A tryptophan sits on one of the helices of this site, among acidic residues and near a patch of aliphatic side chains. The target is a TusA family sulfurtransferase from Natrialbaceae, and the binder is a nanobody, numbered sequentially along its chain. All structures and outcomes here are model predictions, plausible but never measured.

Target sequence: MTDARNPDVTIDSRDASCPGPLIDLIGKVKGLDAGTVVELQPTERNSTTDVPEWLEEAGYDLVDIEERNEYWSIYLEVN

Starting nanobody: EVQLQASGGGFVQPGGSLRLSCAASGATFDNSAMGWFRQAPGKEREFVSAIFSVLKRKHYYADSVKGRFTISRDNSKNTVYLQMNSLRAEDTATYYCAWIGYGPSPSEEIYWGQGTQVTVSS

Each variant was compared with the baseline, meaning the best design up to that point. All changes were made in the binder.

The first change, F52K in CDR2, made the nanobody bind worse in the prediction. Neither it nor the starting design had a reliable pose, so contacts could not explain the difference. The start remained the baseline.

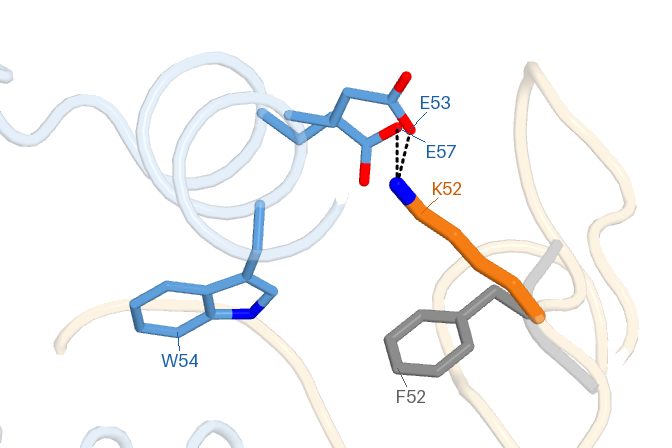
F52K near target Glu53, Trp54 and Glu57, with the old binder laid onto the new pose (old side chain gray, new one orange, target residues blue). Only one of the repeated predictions is pictured each time, with dashes for its possible hydrogen bonds; some don't hold up in repeat predictions, and the text doesn't count them.

As a result of K58P in CDR2 with G101P and S105D in CDR3, predicted affinity was gained. A credible pose emerged, with the backbone of Pro101 hydrogen bonding to target Lys30, while Pro58 and Asp105 made no consistent contact. The prolines may have stiffened their loops, but no single change could be credited. All three entered the baseline.

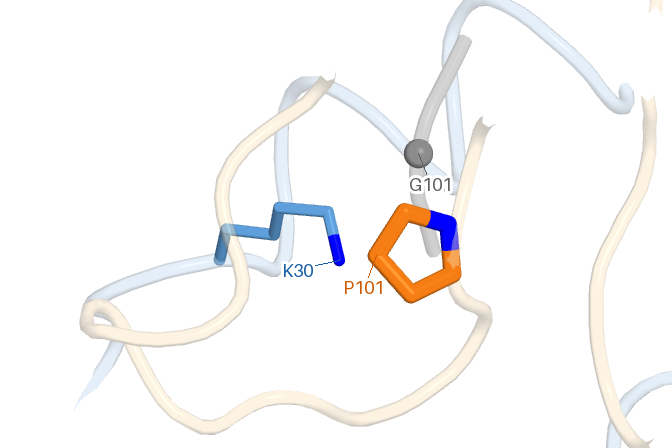
G101P with target Lys30.

The effect of P101L, G103L and P104F, all in CDR3, on modelled binding was negative. Pro101 and Gly103 had offered backbone hydrogen bonds to target Lys30, and Pro104 had rested on target Tyr60. With three bulky replacements the pose became uncertain, perhaps because the loop lost its shape.

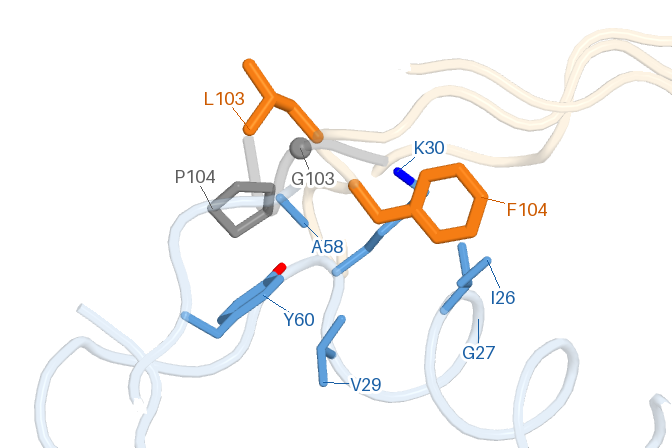
P104F and G103L laid onto the earlier pose, with target Ile26, Lys30, Ala58 and Tyr60.

E109Y in CDR3 was predicted to make the nanobody bind better. The glutamate had found no lasting partner, whereas the tyrosine lay against target Gly27 and Lys30. Glycine leaves a helix surface open, and a flat ring can plausibly cover both that and a lysine's hydrocarbon stem. Tyr109 was carried forward.

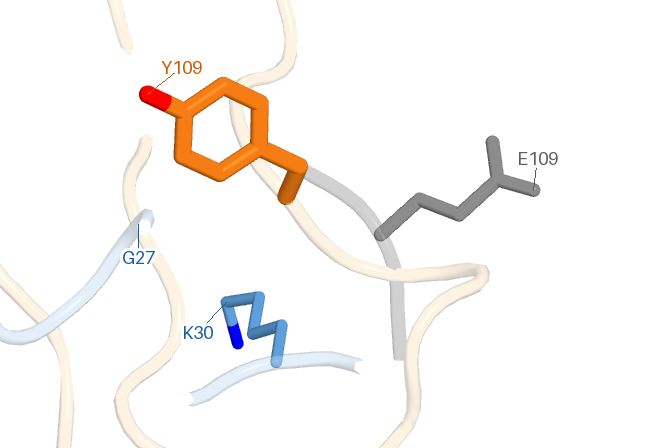
E109Y with target Gly27 and Lys30.

With G103S in CDR3, predicted affinity was neither gained nor lost. Serine kept the backbone hydrogen bond to target Lys30. Binder Pro104 picked up a backbone bond to target Gly31, while Tyr109 lost its packing on the lysine, possibly an even trade. The baseline kept glycine.

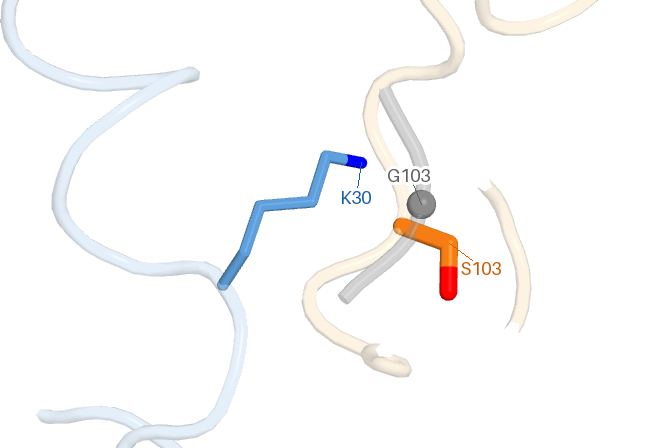
G103S with target Lys30.

The computed effect of V54Y in CDR2 with Y102K and P104M in CDR3 was negative. Binder Tyr54 added packing and a hydrogen bond with target Trp54, Lys102 formed a salt bridge to target Glu57, and Met104 settled on target Tyr60. However, position 102 gave up its packing on target Ile26 and Trp54, and Pro101 lost its bond to target Lys30. Those losses may have outweighed the new contacts.

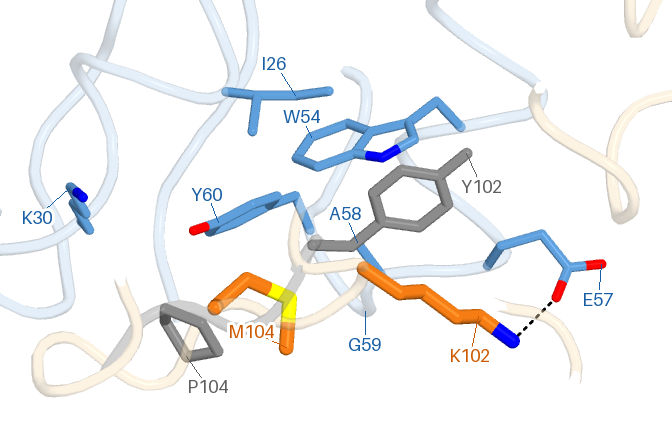
Y102K and P104M with target Ile26, Trp54, Glu57 and Tyr60.

L55V in CDR2 made the binder worse in the model. Leucine had packed against target Glu53 and Trp54, but valine only grazed target Asp50 and Glu53. The shorter side chain probably could not reach the tryptophan.

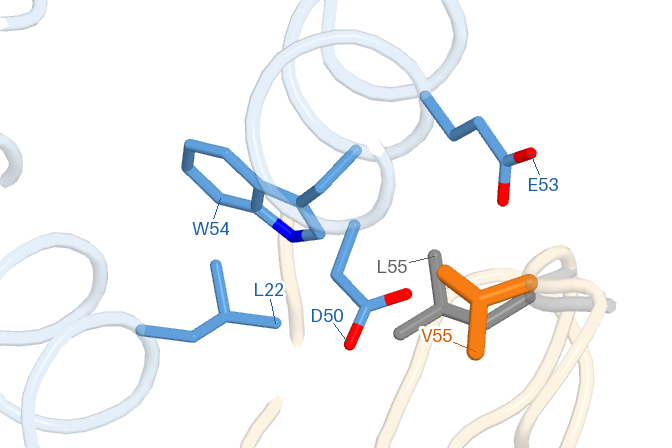
L55V with target Asp50, Glu53 and Trp54.

Y102M in CDR3 cost predicted affinity. Methionine still packed on target Ile26 and Trp54 and even added a backbone hydrogen bond to the latter. Yet Pro101 and Tyr109 both lost their contacts with target Lys30, suggesting that the rigid ring helped position the rest of the loop.

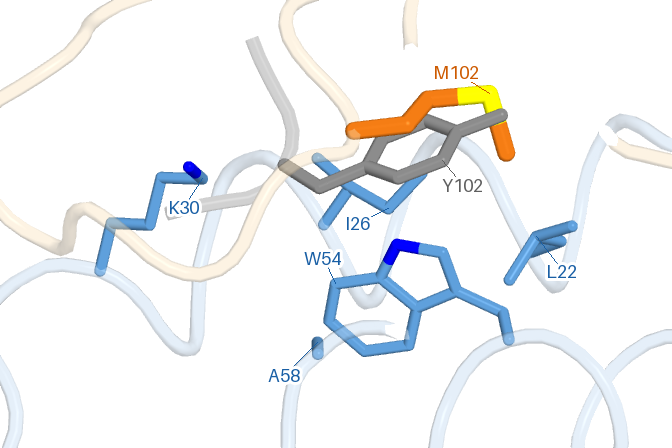
Y102M with target Ile26, Lys30 and Trp54.

The predicted effect of A50P in CDR2 with I100V and P104S in CDR3 was strongly negative. Ile100 had packed on target Ile23 and Ile26, while the other two residues had made only glancing contacts. No dependable pose remained. Shortening the isoleucine or distorting the backbone by adding and removing proline could each have contributed.

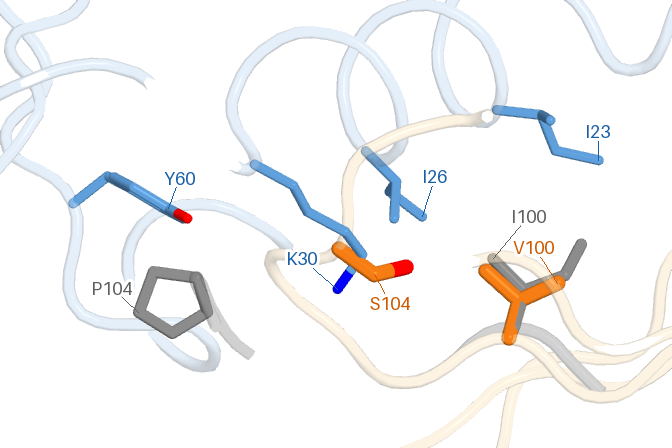
I100V and P104S laid onto the earlier pose, with target Ile23, Ile26, Lys30 and Tyr60.

F52L in CDR2 left modelled binding about the same. Like phenylalanine, leucine covered target Pro19, Leu22 and Ile23. The pose shifted and contacts were traded: binder Phe47 left target Ile23, for example, while binder Ala50 reached target Pro19. This patch appeared to accept either hydrophobic side chain, and Phe52 stayed.

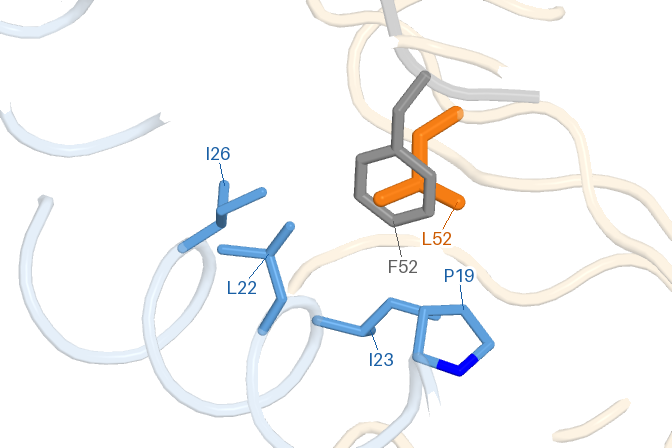
F52L with target Pro19, Leu22, Ile23 and Ile26.

As a result of L55I in CDR2 with P104L and D105L in CDR3, a great deal of predicted affinity was lost. Leu55 had lain on target Glu53 and Trp54, while Pro104 and Asp105 had only brushed the target. The variant could not be placed reliably. Isoleucine branches near the backbone as valine does and may have fitted poorly, though the CDR3 changes could equally have been responsible.

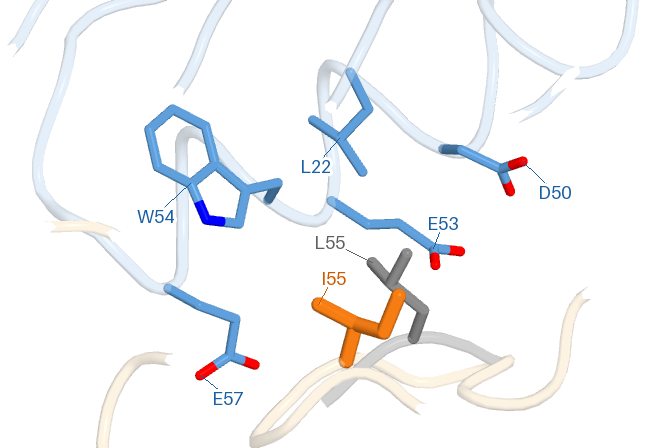
L55I with target Asp50, Glu53, Trp54 and Glu57.

The effect of V54G in CDR2 on computed binding was strongly positive. Valine had packed on target Glu57, which glycine hardly touched. Binder Asn31 in CDR1 now hydrogen bonded to that glutamate, and Pro104 gained a backbone bond to target Gly31, although binder Arg57 lost its packing on target Asn46. Removing the side chain probably let the loops settle better around the helix. Gly54 joined the baseline.

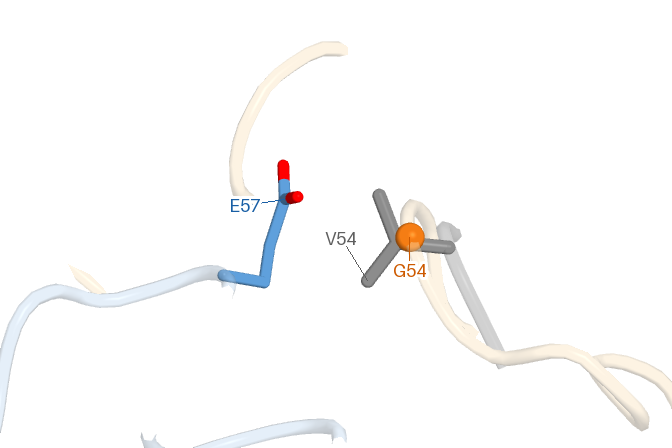
V54G with target Glu57.

I100E in CDR3 made the nanobody bind far worse in the prediction. Isoleucine had packed on target Ile26, while glutamate lay against target Ile23 in a shifted pose. Binder Lys56 reached target Glu57, but binder Asn31 lost both its hydrogen bonds to that residue, and Leu55 left target Glu53. A charge is costly to bury among isoleucines, which likely drove the rearrangement.

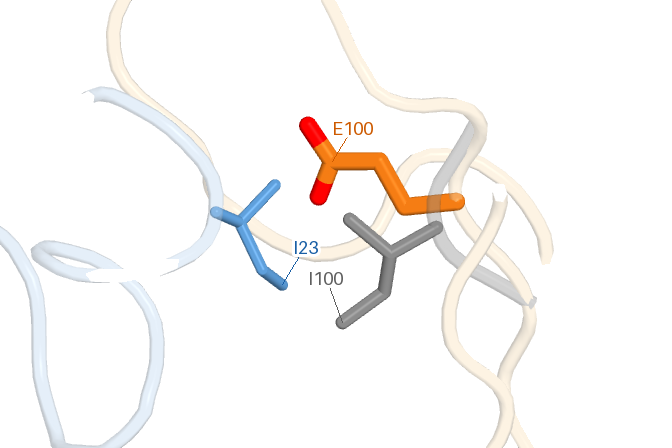
I100E with target Ile23, the old binder laid onto the new pose.

With N31R in CDR1, G54T in CDR2 and P104I in CDR3, predicted affinity fell sharply. Arginine bonded to the backbone of target Glu57 and Ala58 but lost asparagine's bond to the glutamate side chain, against which threonine now packed. Ile104 touched target Tyr60 in place of the backbone bond to target Gly31. Ile100 and Tyr102 both came off target Ile26, so added bulk at the edges may have unseated the hydrophobic center.

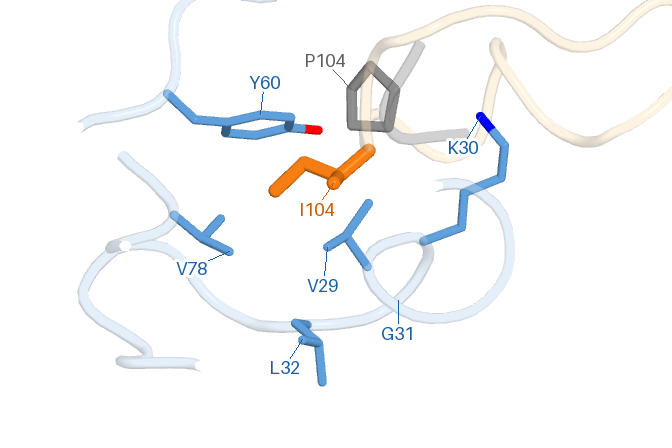
P104I with target Lys30, Gly31 and Tyr60.

The modelled effect of G103Y in CDR3 was strongly negative. Glycine's backbone bond to target Lys30 vanished, and the ring merely skimmed target Ala58. The neighboring backbone bonds from Pro101 and Pro104 went too. Since serine had been tolerated, this stretch probably had room only for a small residue.

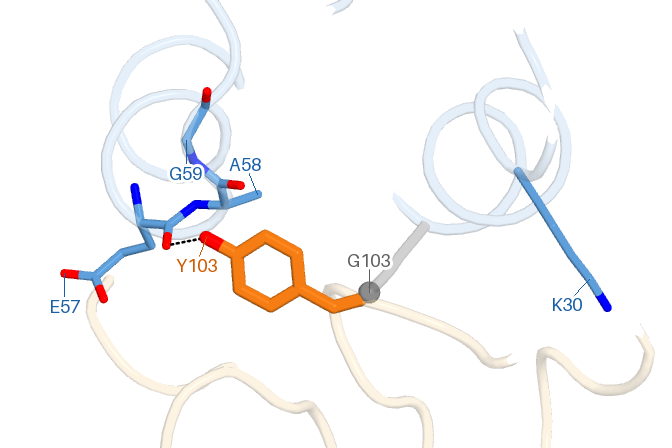
G103Y with target Lys30 and Ala58.

F52Y in CDR2 with Y102A and I110A in CDR3 was predicted to make binding far worse, and left no trustworthy pose. Phe52 had covered target Pro19, Leu22, Ile23 and Ile26, and Tyr102 had spanned target Ile26, Trp54, Glu57 and Ala58, while Ile110 had no regular contact. Losing the ring at 102 was a plausible cause, as was pushing a hydroxyl into a nonpolar patch.

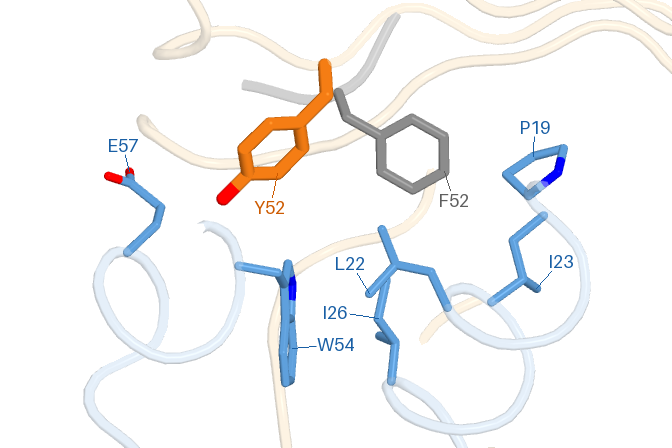
F52Y laid onto the earlier pose, with target Pro19, Leu22, Ile23 and Ile26.

The best design overall carried V54G, K58P, G101P, S105D and E109Y. It was predicted to bind far better than the start, with a confidently modelled interface.

Final nanobody: EVQLQASGGGFVQPGGSLRLSCAASGATFDNSAMGWFRQAPGKEREFVSAIFSGLKRPHYYADSVKGRFTISRDNSKNTVYLQMNSLRAEDTATYYCAWIPYGPDPSEYIYWGQGTQVTVSS

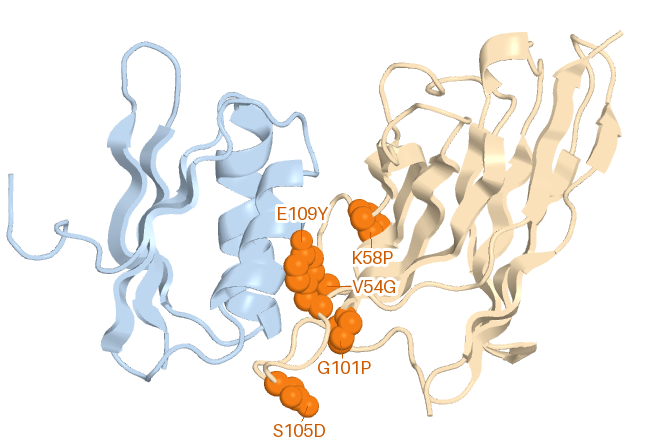
The final complex, target pale blue and binder pale orange, with side chains that differ from the start as orange spheres.

The predictions favored hydrophobic cover for the target's Pro19, Leu22, Ile23 and Ile26, supplied by binder Phe47, Phe52 (or leucine) and Ile100. Against target Trp54 they favored leucine at binder position 55 and tyrosine at 102. Around target Gly27, Lys30 and Gly31, they favored backbone hydrogen bonds from binder Pro101, a small residue at 103 and Pro104, with Tyr109 packing alongside.

The target's acidic residues had polar partners: binder Asn31 for Glu57, the backbone of binder Lys56 for Glu53, and binder Arg57 and Tyr60 for Asp50. Glycine did best at binder position 54. The predictions argued against a charge at 100, bulk at 103, a shorter side chain at 55 and giving up the ring at 102. Every variant replacing Pro104 also fared worse, though that change was never tested alone.